# Fitting a nanobody to integration host factor MihF

The nanobody covers a surface of helices and connecting loops on MihF, an integration host factor from Nocardioidaceae. Hydrophobic side chains and glycines lie there among acidic and basic residues.

Target sequence: MTSQLGRVRARAKEEERRRQLLRRARLTEMLVIKALNALAQRGRGRRADVVAGEALRDLIGVEGVGLKEAVRLCRGEVDVAEFKRLSALGCPQSALTSTESDPKRP

Starting binder: QVQLVETGGGLVQPGGSLKLSCAASGSISSIPVMGWYRQAPGKQRELVATMFGSGTTFSEDSVKGRFTISRDNAKNTVYLQMNSLKPEDTAVYYCNARGYFDRDNDYWGQGTQVTVSS

Predicted structure:
Amino acid sequence: MTSQLGRVRARAKEEERRRQLLRRARLTEMLVIKALNALAQRGRGRRADVVAGEALRDLIGVEGVGLKEAVRLCRGEVDVAEFKRLSALGCPQSALTSTESDPKRP
Amino acid sequence: QVQLVETGGGLVQPGGSLKLSCAASGSISSIPVMGWYRQAPGKQRELVATMFGSGTTFSEDSVKGRFTISRDNAKNTVYLQMNSLKPEDTAVYYCNARGYFDRDNDYWGQGTQVTVSS
């Protein structure tokens, strides 16, 4: 009896985890479509490139989606360098504390 | 190093409202993706709402229409307005911040308790 309850609880926990992963996948798919649409418009002006950059930043903002996966999801439309370049467009610096941006003091 | 400070939790009656705040400070390389998660006793931590850098938001279906995420970009602060609270919303609410690139580290606040009870 108790071991059967333990198996039921384990299955319920696994099903909950699968539902969470499915929800994340649906969000990722929406953001990939948004990114691909914005990338199709890049090069038509700075505003279009800024919109593409915003879409790419949103995509890598999804939990579990790192840079390599995000580039792969863009299906060859951008490489890593172009992804980073576009993602930096229009990004405010108010939250930046990059170590490589340390200005040299006299 | 990023520090996240949650405030605004507490005890409230069903149907009541609370507003949570999460202020991010420290070394932030860009406007991060920020969000709210919650964990009820005996359950896994679950996503509640996300504020993406573009201003795009996402909310879980169970809270959609009742909870609203918003942001003050100048302060790197996100808010969660929680209306029409139900006992099922009882949980510890955690703020999360995530960067974008090779400096992508998840940062978590200490959590703030929200209890919805008569």

All structures and binding effects here are computed rather than measured. Numbering runs sequentially along each chain, without an antibody scheme. Each variant is made from and compared with the current lead, initially the starting binder.

## 1. S to D at position 54

Binder S54, in CDR2, rests against target E54 and hydrogen-bonds to target D58 through both backbone and side chain. What happens to affinity when aspartate is introduced?

Prediction: Affinity falls sharply. No reliable bound arrangement emerges, but a negative charge beside two acidic residues is probably repelled.

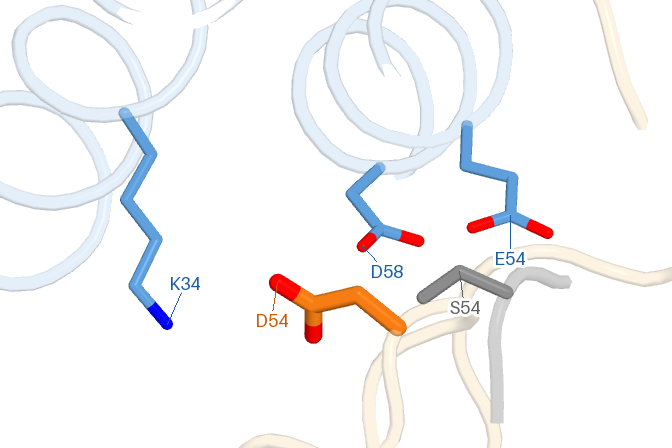
S to D at position 54 near target K34, E54 and D58, with the old side chain gray, the new one orange and target residues blue. The close-ups each come from a single predicted structure, whose polar contacts are dashed; a bond that most other predictions lack is treated as absent in the text.

## 2. I to G at position 31 and Y to G at position 100

Binder I31, in CDR1, touches target P92, while Y100, in CDR3, lies against target R57 and I60. How would you describe the impact of removing both side chains?

Prediction: Negligible, most likely, and the lead stays. Binder G31 has no lasting contact, G100 only grazes target I60, and binder F52 loses target G61. The two side chains appear dispensable together.

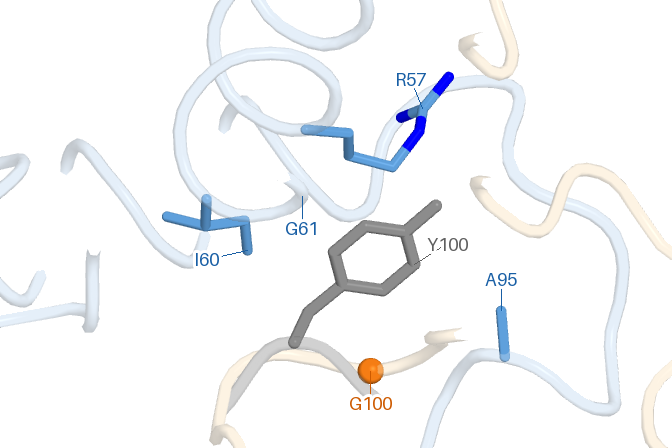
Y to G at position 100, with target R57, I60 and G61.

## 3. S to T at position 29

Binder S29, in CDR1, has no stable partner on the target. Would the threonine variant bind less well than the current lead?

Prediction: No, about as well, and it is not kept. T29 gains a hydrogen bond to target S94, perhaps merely replacing one with water.

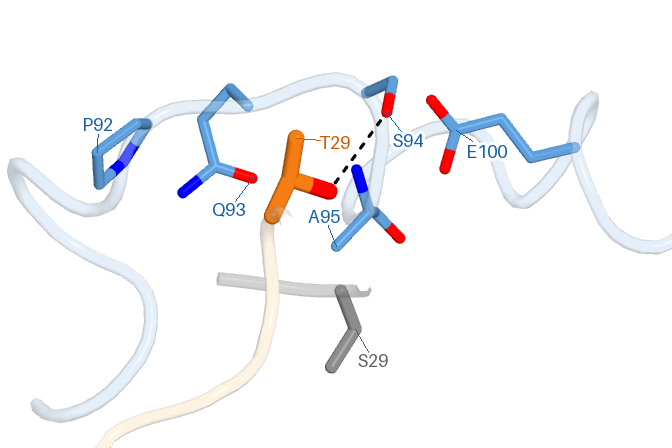
S to T at position 29 near target P92 and S94, with the old binder laid onto the new pose.

## 4. V to A at position 33 and Y to G at position 100

In CDR1, V33 sits against target G61; in CDR3, Y100 touches target R57 and I60. Does shrinking both weaken the interaction?

Prediction: No, it tightens, and this variant becomes the lead. Binder A33 still touches target G61, while binder G100 has no persistent contact. The binder shifts, bringing its P32, Y37 and R98 against target I60, E63 and G61, respectively. Less bulk may permit a closer fit, though neither mutation is tested alone.

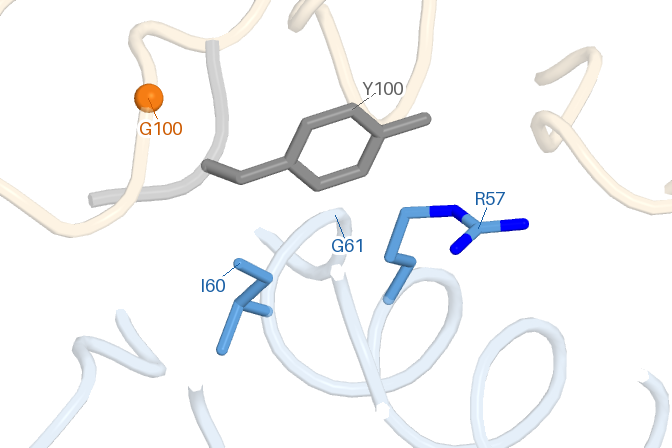
Y to G at position 100, beside target R57, I60 and G61.

## 5. S to D at position 54 and N to D at position 105

Binder S54 hydrogen-bonds to target D58, whereas N105, in CDR3, makes no regular target contact. What happens to affinity with two aspartates?

Prediction: Affinity falls. In a shifted pose, binder D54 forms a salt bridge with target K34 but presses against the like-charged D58. Binder D105 stays unengaged, and the backbone of binder S59 bonds to target R23. Repulsion is plausible, but this pair cannot separate the mutations' effects.

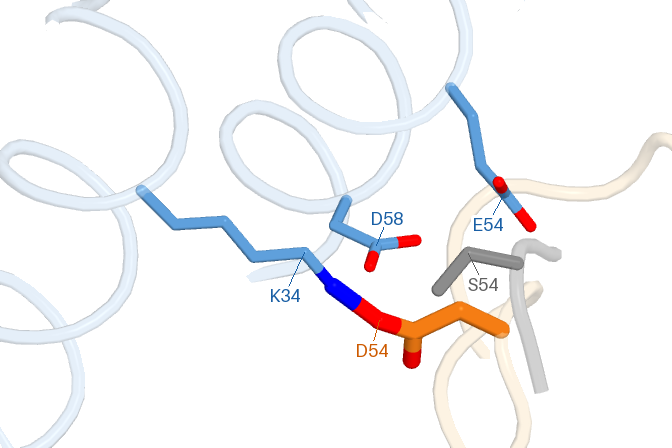
S to D at position 54, with target K34, E54 and D58.

## 6. F to P at position 52

Binder F52, in CDR2, nestles among target L27, L31, D58, G61 and V62. How would you describe the impact of proline?

Prediction: Strongly negative, most likely. The variant finds no dependable pose. Proline presumably leaves this largely hydrophobic patch uncovered and may distort the binder's backbone.

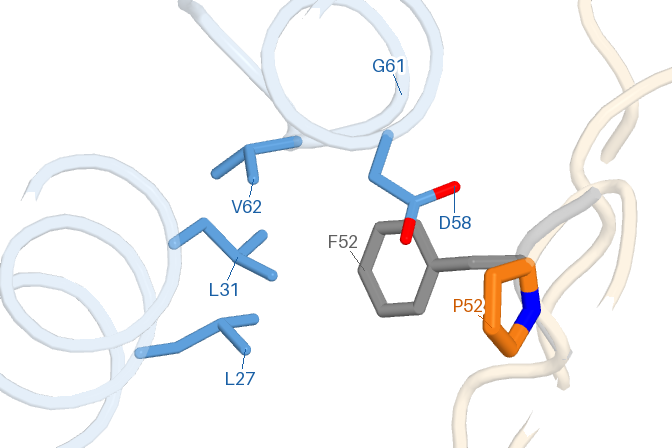
F to P at position 52, laid onto the earlier design's pose, with target L27, L31, D58, G61 and V62.

## 7. S to D at position 54

The current lead's S54 still touches target E54 and bonds to target D58. Would a variant with this aspartate alone bind less well?

Prediction: Yes, far less well. The binder moves, and its F58 meets target R24. Binder D54 again pairs with target K34 while crowding D58. The salt bridge apparently cannot repay the repulsion and lost hydrogen bonds.

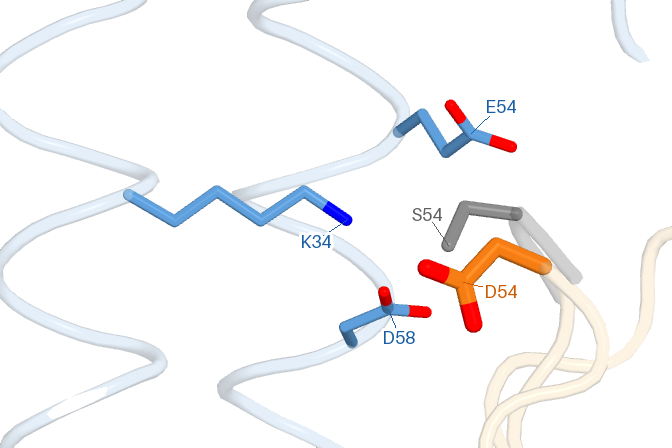
S to D at position 54, among target K34, E54 and D58.

## 8. S to D at position 54 and R to K at position 98

Binder S54 bonds to target D58. In CDR3, R98 hydrogen-bonds to the target backbone at I60, V62 and V65 and touches G61 and E63. Does changing both weaken the interaction?

Prediction: Yes, it weakens. The pose shifts, with binder D54 again beside target K34 and D58. Binder K98 touches target G61 and forms a salt bridge with E63, but lacks the backbone bonds. The loss is milder than with aspartate alone, so lysine is not evidently harmful here.

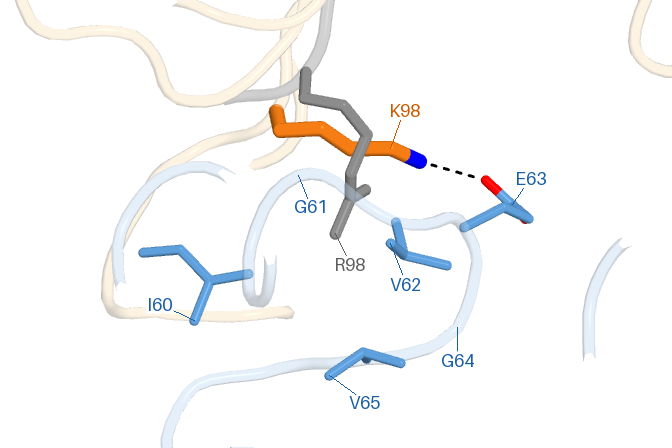
R to K at position 98, along target I60 through V65.

## 9. G to F at position 53

Binder G53, in CDR2, only brushes target D58. What happens to affinity when phenylalanine is introduced?

Prediction: Affinity rises, giving a new lead. F53 lies against target E54, R57 and G90, and its backbone bonds to D58. Binder S30 and P32 also engage target R57, although binder Y37 and S54 lose packing contacts. The ring probably fills unused space.

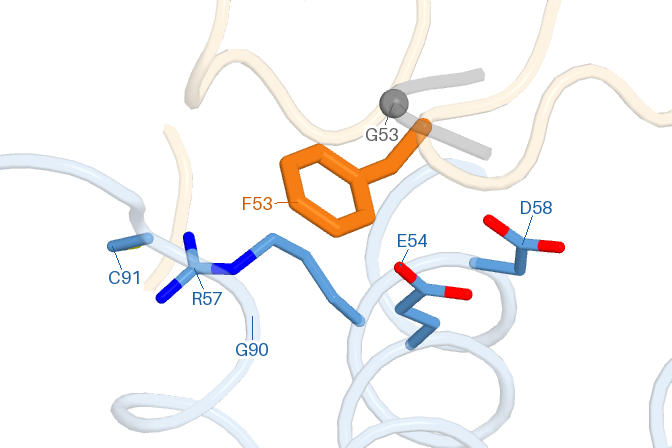
G to F at position 53, with target E54, R57, D58 and G90.

## 10. R to V at position 98

Binder R98 now bonds to the backbone of target G61 and touches G61 and E63. How would you describe the impact of valine?

Prediction: Negative, most likely. V98 touches only target G61. Binder Y37 regains target E63, while binder S30 loses target C91. A short, nonpolar side chain cannot donate hydrogen bonds to the target loop, which may explain the decline.

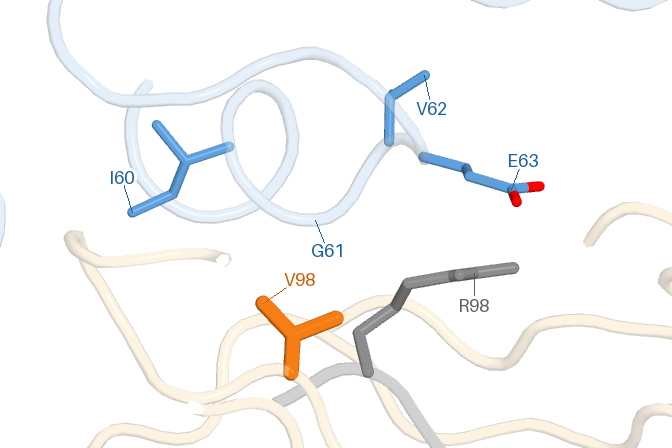
R to V at position 98, with target G61, V62 and E63.

## 11. S to A at position 54

Binder S54 holds target D58 through both backbone and hydroxyl. Would the alanine variant bind less well?

Prediction: Yes, less well. A54 keeps only the backbone bond, and binder S30 loses its bond to target R57. Since alanine adds no charge, the hydroxyl itself seems to matter.

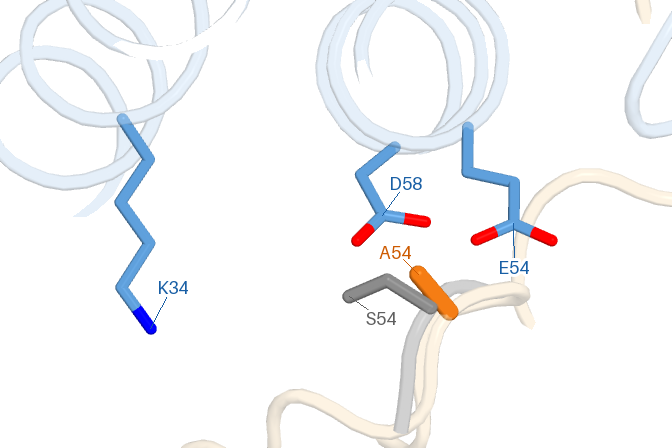
S to A at position 54, with target K34, E54 and D58.

## 12. P to N at position 32

Binder P32, in CDR1, leans on target R57 and I60. Does asparagine weaken the interaction?

Prediction: No, it tightens, and this variant takes the lead. N32 still touches target I60 and hydrogen-bonds to R57. As the pose adjusts, the backbones of binder S29 and I31 replace S30 in bonding to that arginine, and binder R98 gains the backbone of target V62. A more flexible, polar loop may surround the arginine better.

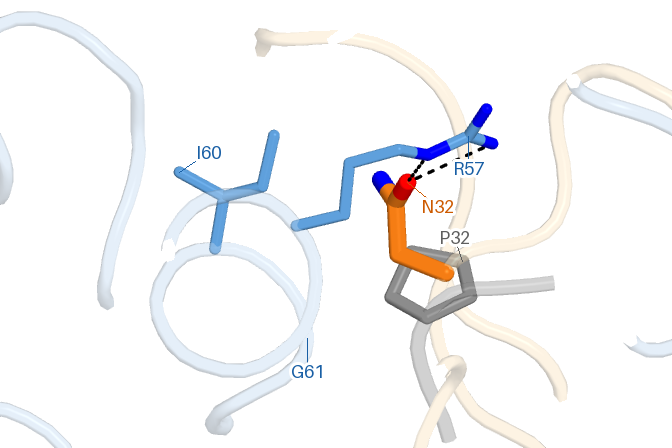
P to N at position 32, with target R57, I60 and G61.

## 13. F to L at position 53

Binder F53 now covers target E54, R57, G90 and P92. What happens to affinity with leucine?

Prediction: Affinity holds steady, and the lead keeps phenylalanine. L53 loses target G90 and P92 but retains E54, R57 and its backbone bond to D58. Those contacts appear sufficient without an aromatic ring.

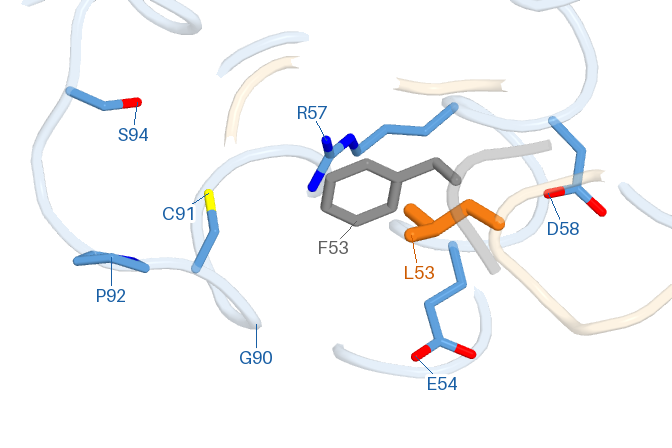
F to L at position 53, with target E54, R57, G90 and P92.

## 14. F to Q at position 53 and R to K at position 98

Binder F53 covers that same patch, while binder R98 bonds to the target backbone at G61 and V62. How would you describe the impact of replacing both?

Prediction: Strongly negative, most likely. Q53 keeps its backbone bond to target D58 but packs against R57 alone. Binder K98 touches target G61, V62 and E63 without the backbone bonds. Reduced packing, lost hydrogen bonds or both could be responsible.

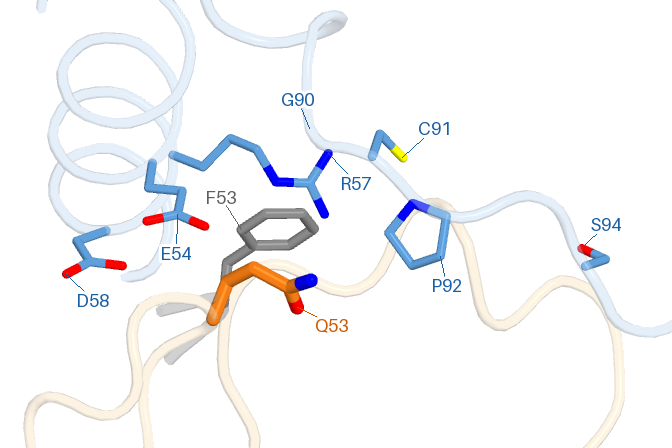
F to Q at position 53, with target E54, R57, D58 and G90.

## 15. I to T at position 28

Binder I28, in CDR1, touches target L96. Would the threonine variant bind less well?

Prediction: No, about as well, and the lead is unchanged. T28 makes no lasting contact, suggesting that the original one contributes little.

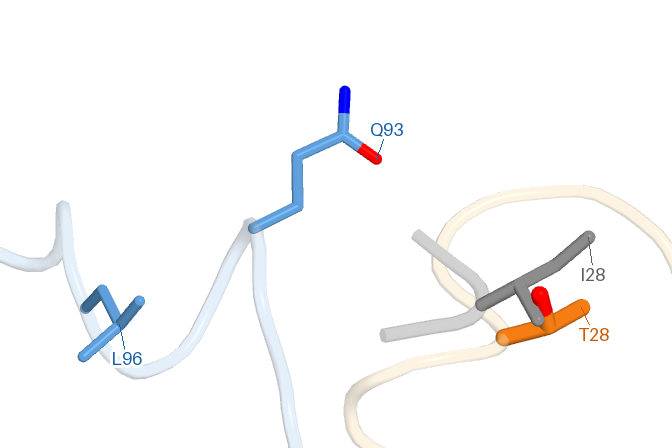
I to T at position 28, with target Q93 and L96.

## 16. F to K at position 52

Binder F52 sits against target L27, L31, D58, G61 and V62. Does lysine weaken the interaction?

Prediction: Yes, it weakens. In an altered pose, K52 touches target L31 and D58 and bonds to the G61 backbone, but loses L27 and V62. The new bond probably cannot replace the ring's hydrophobic packing.

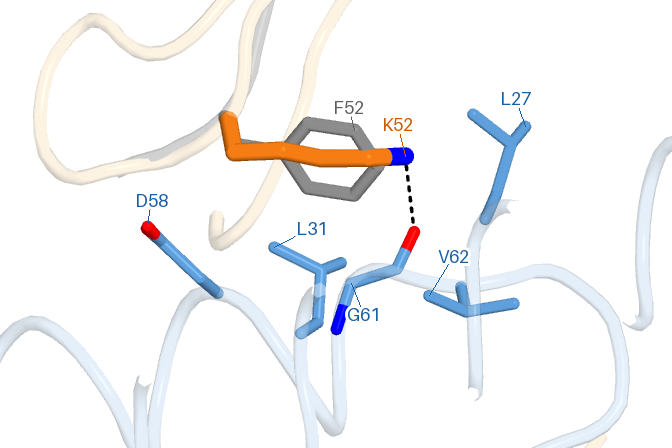
F to K at position 52, with target L27, L31, D58, G61 and V62.

## 17. F to Y at position 101

Binder F101, in CDR3, lies among target I60, L67, F83 and K84, sharing a backbone hydrogen bond with L67. What happens to affinity with tyrosine?

Prediction: Affinity holds steady, and the mutation is not kept. Y101 preserves those contacts and bonds to target S87, while binder R103 meets target V65. The shared ring probably matters more than the hydroxyl.

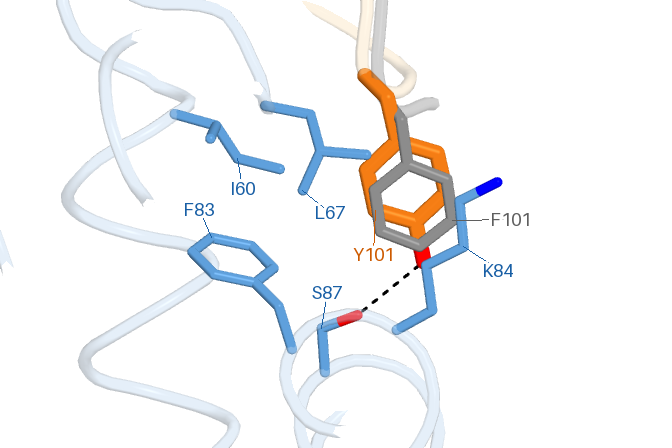
F to Y at position 101, with target I60, L67, F83, K84 and S87.

## What this target wants from a binder

Variant 12 is the best overall and is predicted to bind far better than the start. It carries P to N at position 32, V to A at position 33, G to F at position 53 and Y to G at position 100.

Final binder: QVQLVETGGGLVQPGGSLKLSCAASGSISSINAMGWYRQAPGKQRELVATMFFSGTTFSEDSVKGRFTISRDNAKNTVYLQMNSLKPEDTAVYYCNARGGFDRDNDYWGQGTQVTVSS

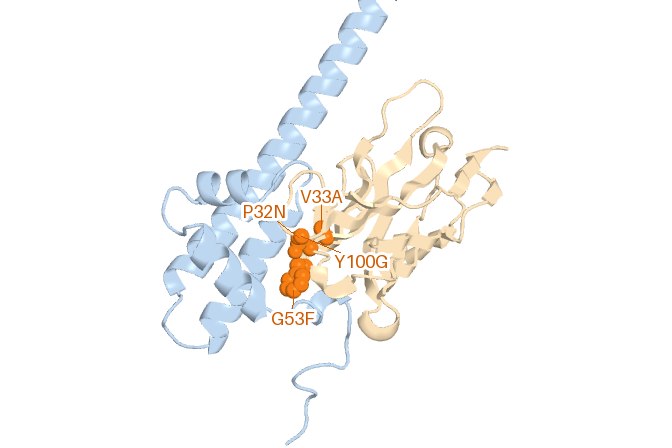
The final complex, with the target pale blue, the binder pale orange and side chains that differ from the start as orange spheres.

In CDR2, the predictions favor phenylalanine at position 52 on the target's hydrophobic patch, a sizeable nonpolar residue such as phenylalanine or leucine at 53, and serine at 54 to bond with target D58. In CDR1, they favor asparagine at 32 beside target R57, and alanine at 33 in combination with glycine at CDR3 position 100. Elsewhere in CDR3, they favor arginine at 98 to reach the target backbone, and accept phenylalanine or tyrosine at 101.

They argue against proline or lysine at binder position 52, aspartate or alanine at 54, valine at 98, and glutamine at 53 paired with lysine at 98. An extra hydrogen bond or salt bridge does not by itself ensure stronger predicted binding.